A lysine on one of the target's helices, next to an aspartate and a patch of small and hydrophobic side chains, was the landmark of this site. The target was an ANTAR domain-containing protein from Bacillota, possibly a single domain of it, and the binder was a 64-residue minibinder. All structures and changes in binding came from computational modelling, and none was measured.

Target: METALIVSSTDAGIKALFGLLKDLHLSDVQFAMNSGEARRRLAGQSYDLAVINTPLRDEFGNDLACRIAETTLAGVVLLVKAEHAAQIDAKVQPSGVFVLEKPVSRSMFQYTVRMMDAMEHRLRLLKRENKRLQGKIEEIRLVDRAKLVLMECLKMSEESAHYYIEHQAMNMRCTKTEIAQSVIRTYKN

Starting binder: MSRRDRRRMDRAFSELLREFYESGIPFSIDQFEEALIDRVGDEELAREYMDMAGDRLEDFQDRN

A model of the two together, with the target as the first chain:
Amino acid sequence: METALIVSSTDAGIKALFGLLKDLHLSDVQFAMNSGEARRRLAGQSYDLAVINTPLRDEFGNDLACRIAETTLAGVVLLVKAEHAAQIDAKVQPSGVFVLEKPVSRSMFQYTVRMMDAMEHRLRLLKRENKRLQGKIEEIRLVDRAKLVLMECLKMSEESAHYYIEHQAMNMRCTKTEIAQSVIRTYKN
Amino acid sequence: MSRRDRRRMDRAFSELLREFYESGIPFSIDQFEEALIDRVGDEELAREYMDMAGDRLEDFQDRN
């Protein structure tokens, strides 16, 4: 966790939140005083953490929090007065926004962010594995198409078409996807 | 410190204190003083005021 965005309607709120974040030793902390400015900051760079102190001047802040959680990898903390916390939590929890009641204790804030950081690392690993598996599924589909082309056009058995693709990938130091694409281009055109 | 300067600082102090407490986030005396300096644009005046008023801020923080 290296970058954070602070969103708070007053300079006092920004300074206080910056003080809470100091113990995290972040390399870059940016701030915004309303949701419009926050959205502009988000368009310009990514963040590991977003902390939103409600209410903001141009909106309450729960919609901004949900948007960040749904469209970025940032952990999102939404600070809400106790009287609103249960209602807001019910609305934003499905988006993965973490609600903290004001007044905020230093220890609760620090613990929450440390836990979010640890979970973020786990989620990044799962996302990489998911992308790898999706790539493998697409490779299987493409290789199966190429096998059918070889069987139809060159009268190969399924076993021979399978061996051909694997052998060519090894010999040419290419992926099976690359070989399958070449087969499809060569014989179905 | 002039009477006019004292009234100016009293107003800025009260406004800023309300803003920090309404934020709902813990803050230090150093953070408050820095914000007061920024609010009034006069570091020497703000530090002089805080020397007189700092005990009130500490007492108030201890209750909250």

That lysine, Lys15, faced the binder's second helix. The binder's first helix lay over target Ala12 and Ala16, and the loop between the helices touched target Leu17, Leu20, Leu79 and Val104. Each step mutated the parent, meaning the best binder so far.

With p.Glu19Met and p.Ile25Phe, predicted binding weakened greatly. Binder Glu19, in the first helix, had grazed target Thr10 and Ala12, while loop residue Ile25 had nestled against target Ala16, Leu17, Leu20 and Leu79. The variant could not be placed reliably. Phenylalanine may have been too bulky for that hollow, though either mutation could have been responsible.

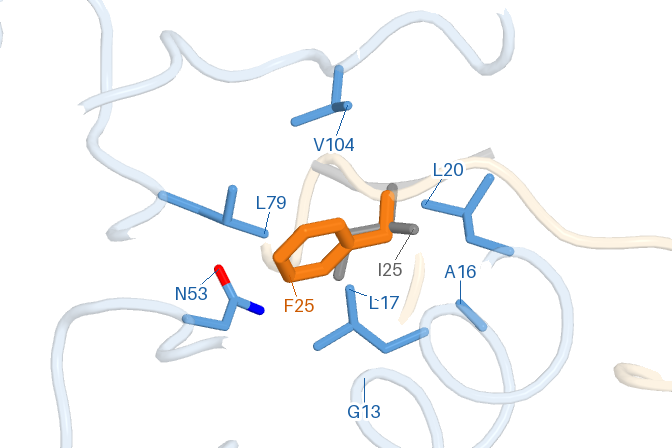
Binder p.Ile25Phe, overlaid on the parent's pose near target Ala16, Leu17, Leu20 and Leu79, with the old side chain gray, the new one orange and target residues blue. In every panel, a dashed line is a polar contact in that particular model; the description keeps to bonds found in a majority of the models.

The next change, p.Ser23Glu with p.Glu34Asp, tightened the predicted hold on the target. At the end of the first helix, Ser23 had made backbone hydrogen bonds with target Asn53 and Lys102. The longer, acidic Glu23 hydrogen-bonded to target Thr10 and Asn53, lay against Thr10, Ala12 and Gly13, and formed a salt bridge with Lys102. In the second helix, Asp34 rested on target Lys15, which Glu34 had only brushed. Either could have helped, and both were kept.

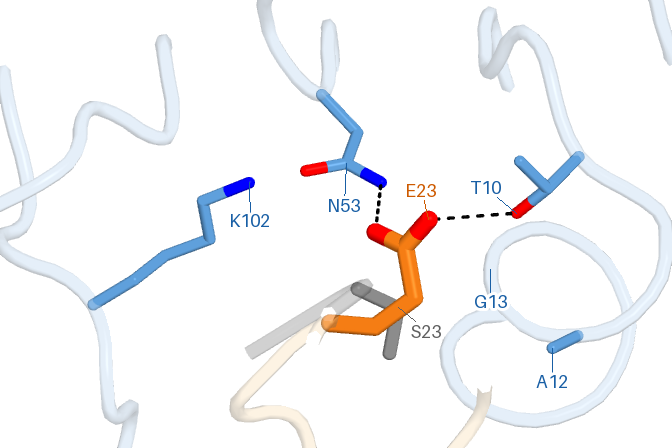
Binder p.Ser23Glu among target Thr10, Ala12, Gly13, Asn53 and Lys102.

Assessed together, p.Phe20Asp and p.Asp38Ile fell far short of the parent in predicted binding. Phe20, in the first helix, had covered target Ala12. Asp38, in the second, had paired with target Lys15 despite the like charge of target Asp11 nearby. No dependable pose emerged, plausibly because a nonpolar contact became charged just as a salt bridge was removed.

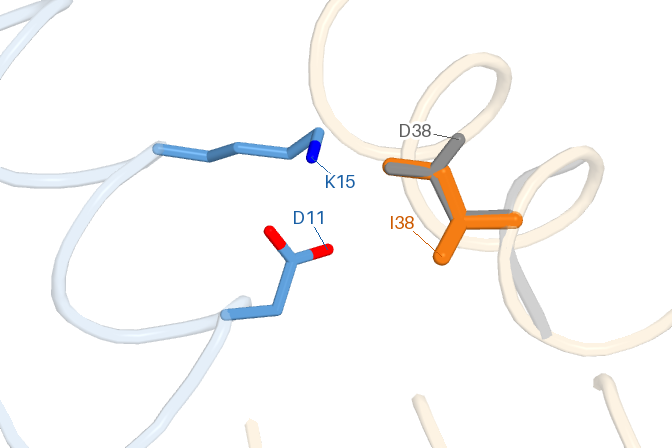
Binder p.Asp38Ile, overlaid on the parent's pose near target Asp11 and Lys15.

If p.Gln31Arg and p.Ala35Lys went in, the parent was predicted to remain by far the better binder. Gln31 had skimmed target Lys15, Ala16 and Gly19, and Ala35 had sat against Lys15. The binder shifted to another pose, in which neither new residue held a contact. Positive charges facing a lysine probably repelled it.

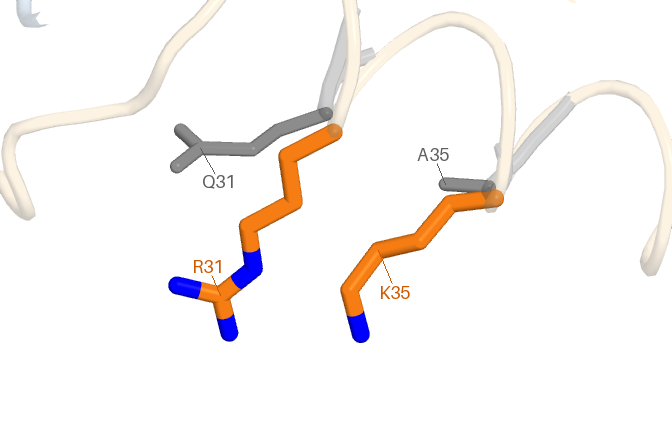
Binder p.Gln31Arg and p.Ala35Lys, with the parent overlaid on the new pose and no target residue near enough to draw.

With p.Asp34His and p.Ala35Arg, modelled binding dropped sharply. Both original residues had leaned on target Lys15, and the variant found no convincing pose. Removing an acid and adding a base again seemed a poor match for that lysine.

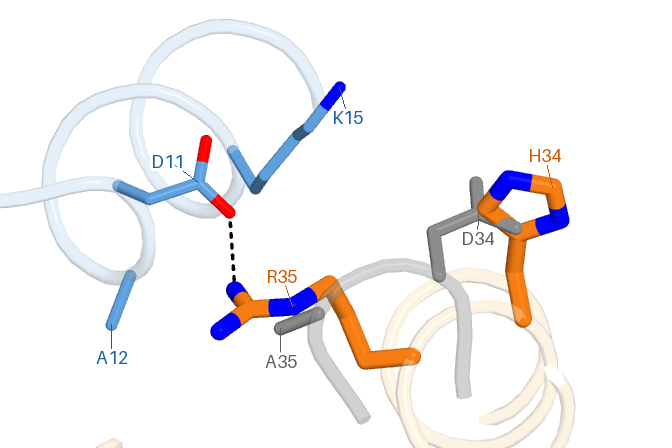
Binder p.Asp34His and p.Ala35Arg near target Asp11, Ala12 and Lys15.

A lone change, p.Gln31Glu, made the predicted hold tighter. Where the glutamine had made only glancing contact, the glutamate settled against target Lys15 and Gly19 and formed a salt bridge with target Lys22. The two side chains are nearly the same shape, so the negative charge was the likely cause. Glu31 was carried forward.

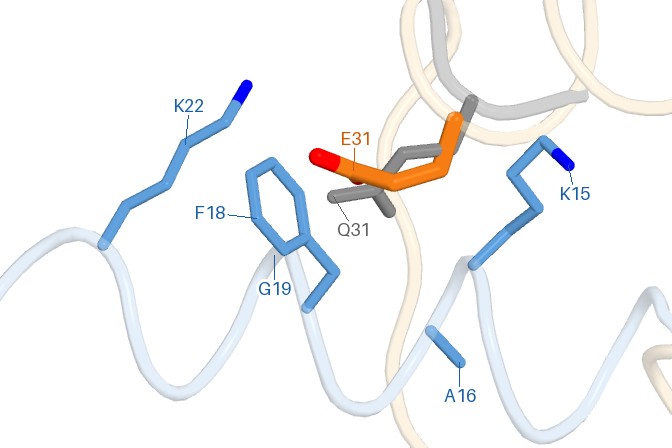
Binder p.Gln31Glu beside target Lys15, Ala16, Phe18, Gly19 and Lys22.

Assessed as a pair, p.Glu23Asn and p.Pro26Trp greatly underperformed the parent in the prediction. Glu23 had linked target Thr10, Asn53 and Lys102, and loop residue Pro26 had fitted against target Leu20, Val104 and Arg106. The variant's pose was uncertain. Asparagine lacks glutamate's reach and charge, and tryptophan may have crowded or loosened the loop, but their effects could not be separated.

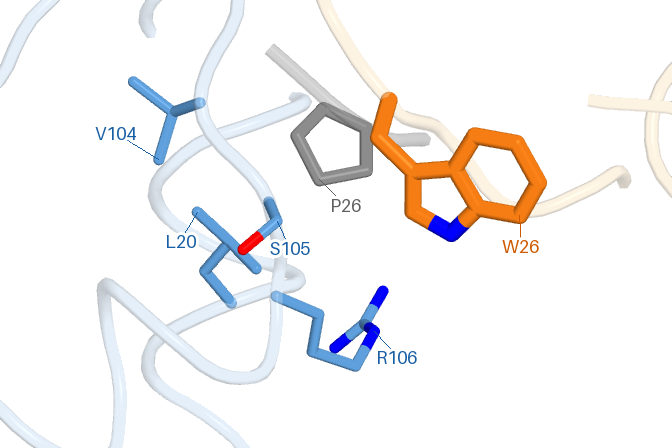
Binder p.Pro26Trp, overlaid on the parent's pose near target Leu20, Val104, Ser105 and Arg106.

Once p.Ala35Val and p.Gln61Met went in, the parent was outperformed in predicted binding. Val35 kept alanine's contact with target Lys15 and also reached target Asp11, while position 61, in the third helix, had no lasting contact before or after. Binder Asp34 and Arg39 gained salt bridges with target Lys15 and Asp11, respectively. In exchange, binder Glu19 neared the like-charged Asp11, Glu23 lost its Thr10 packing and Lys102 salt bridge, and Pro26 left target Val104. Valine may have seated the second helix better, though it was not tried alone. Both mutations stayed.

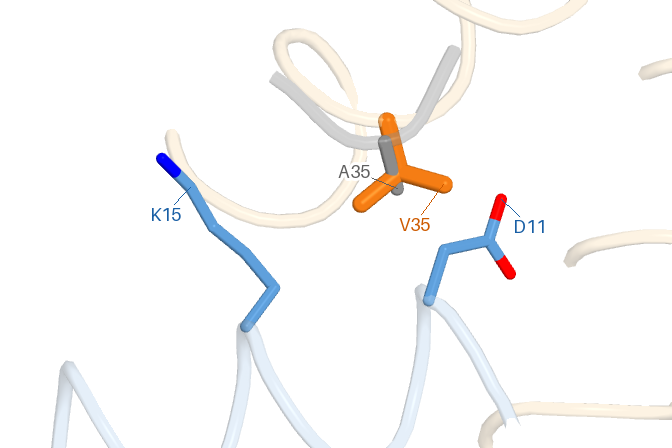
Binder p.Ala35Val next to target Asp11 and Lys15.

With p.Glu19Met and p.Glu31Leu, computed binding was much weaker. Binder Glu19 had been close to target Asp11, and Glu31 had lain on target Lys15. No trustworthy pose remained. Any relief from removing the like charge was apparently outweighed, perhaps by losing an acid beside the lysine.

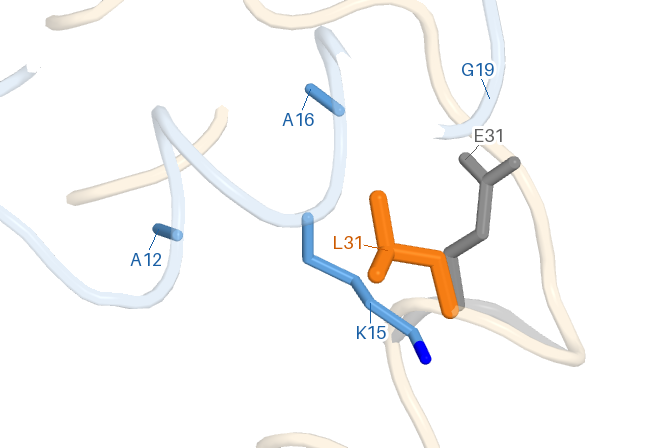
Binder p.Glu31Leu, overlaid on the parent's pose near target Ala12, Lys15, Ala16 and Gly19.

Changing to p.Phe20Trp and p.Val35Tyr left the predicted hold far looser. Trp20 only grazed target Ala12, Lys15 and Ala16, whereas phenylalanine had sat firmly on Ala12. Tyr35 touched target Lys15 and hydrogen-bonded to its backbone but lost Asp11, and binder Glu31 and Asp34 no longer packed on the lysine. The larger rings may have pushed the helices out of place.

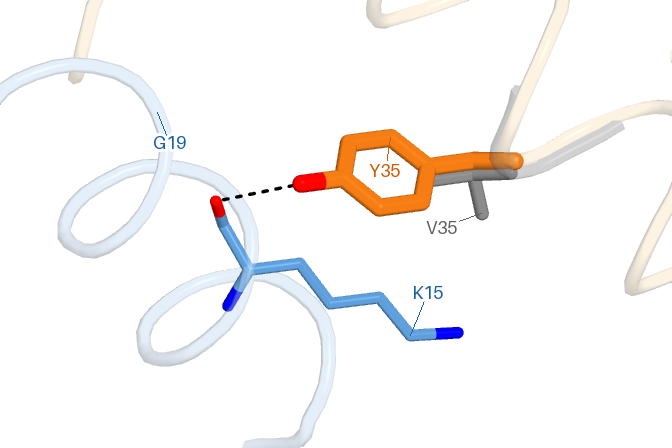
Binder p.Val35Tyr near target Lys15 and Gly19, with the parent overlaid on the new pose.

Assessed next, p.Glu23Arg with p.Asp34Glu underperformed the parent in predicted binding. Glu23 had hydrogen-bonded to target Thr10 and Asn53, and Asp34 had paired with target Lys15. The pose changed, and neither replacement kept a stable contact. Arginine near target Lys102 was a plausible cause, although the longer acid at 34 may also have fitted less well.

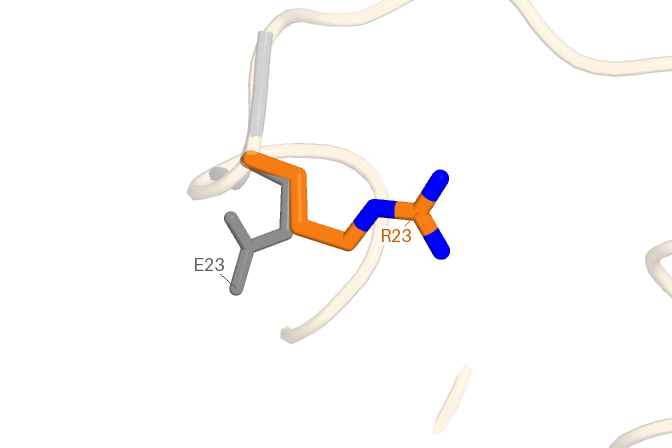
Binder p.Glu23Arg, with the parent overlaid on the new pose and no target residue near enough to draw.

If p.Met9Leu went in, the parent was predicted to be roughly matched. Neither side chain at this first-helix position engaged the target consistently, which suited the neutral result. Met9 was retained.

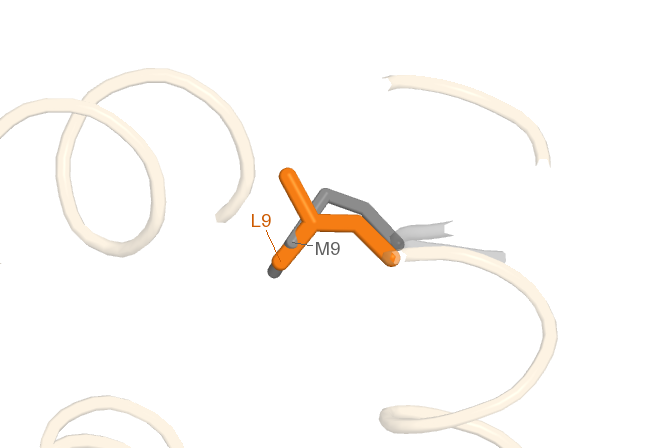
Binder p.Met9Leu, with no target residue near enough to draw.

With p.Leu16Asp and p.Phe27Leu, predicted binding fell steeply. Binder Leu16, in the first helix, had brushed target Ala12, and the aspartate made no lasting contact. Loop residue Leu27 met target Ala16 more closely than Phe27 had, but binder Glu31 and Asp34 lost their packing on target Lys15. These shifts did not clearly explain so large a loss; the binder's own core may have been disturbed.

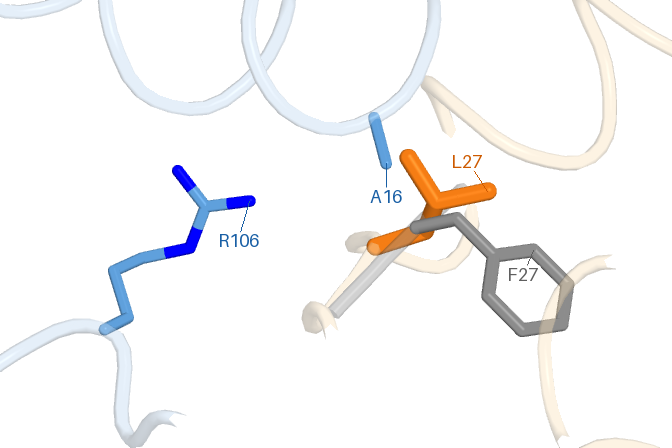
Binder p.Phe27Leu near target Ala16 and Arg106.

The change to p.Phe20Met and p.Asp34Tyr loosened the modelled hold. Met20 merely skimmed target Ala12 and Ala16, without the ring's close fit on Ala12. Tyr34 still lay on target Lys15 but could not keep the salt bridge, and binder Asp38 approached the like charge of target Asp11. Each could have contributed.

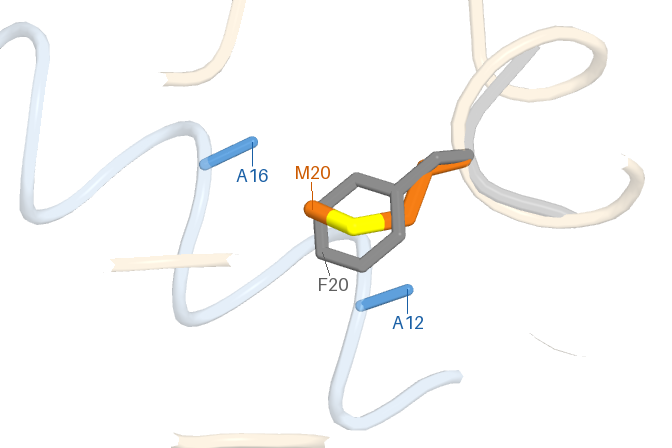
Binder p.Phe20Met near target Ala12 and Ala16.

Assessed together, p.Gly24Gln and p.Phe60Trp outperformed the parent in predicted binding. In the loop, Gln24 preserved glycine's backbone-to-backbone hydrogen bond with target Val104 and added side-chain packing on target Lys102 and Pro103. Binder Glu23 regained its salt bridge with Lys102, and Ile25 traded contact with target Leu20 for Lys102. Position 60, in the third helix, had no stable contact either way, so glutamine was the likelier, though unproven, contributor. Both were kept.

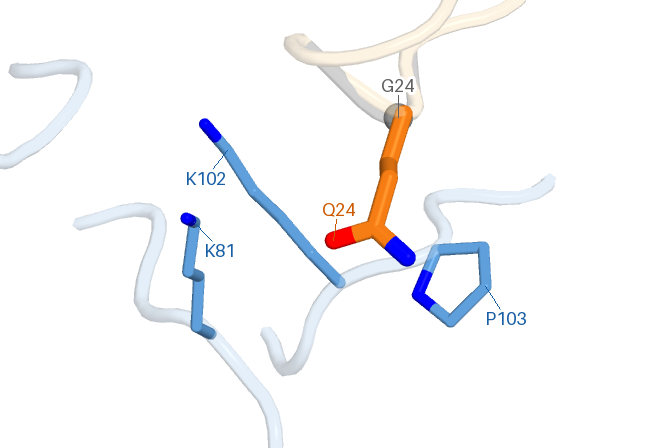
Binder p.Gly24Gln beside target Lys81, Lys102 and Pro103.

This was the best design overall, with a confidently modelled interface and predicted binding far better than the start. It carried p.Ser23Glu, p.Gly24Gln, p.Gln31Glu, p.Glu34Asp, p.Ala35Val, p.Phe60Trp and p.Gln61Met.

Final binder: MSRRDRRRMDRAFSELLREFYEEQIPFSIDEFEDVLIDRVGDEELAREYMDMAGDRLEDWMDRN

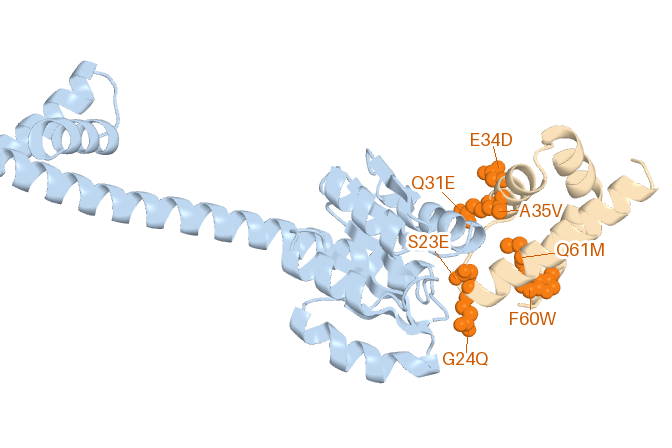
The final complex, with the target pale blue, the binder pale orange and side chains that differ from the start as orange spheres.

The predictions favored acids facing the target's lysines: binder Glu31 and Asp34 around Lys15, with a compact Val35 alongside, and binder Glu23 reaching Lys102, Thr10 and Asn53. Target Asp11 paired with binder Arg39. In the first helix, binder Glu19 hydrogen-bonded to the backbone of target Asp11 and Ala12, and Phe20 covered Ala12. In the loop, the favored set was Gln24, hydrogen-bonded through its backbone to target Val104, Ile25 against target Ala16, Leu17 and Leu79, and Pro26 against target Leu20, Val104 and Arg106.

The predictions disfavored positive charges at binder positions 23, 31 and 35, larger aromatic side chains at 20, 25, 26 and 35, and removal of the acids at 19, 23, 31 and 34. Those warnings all came from paired mutations, so they were less certain for any single position.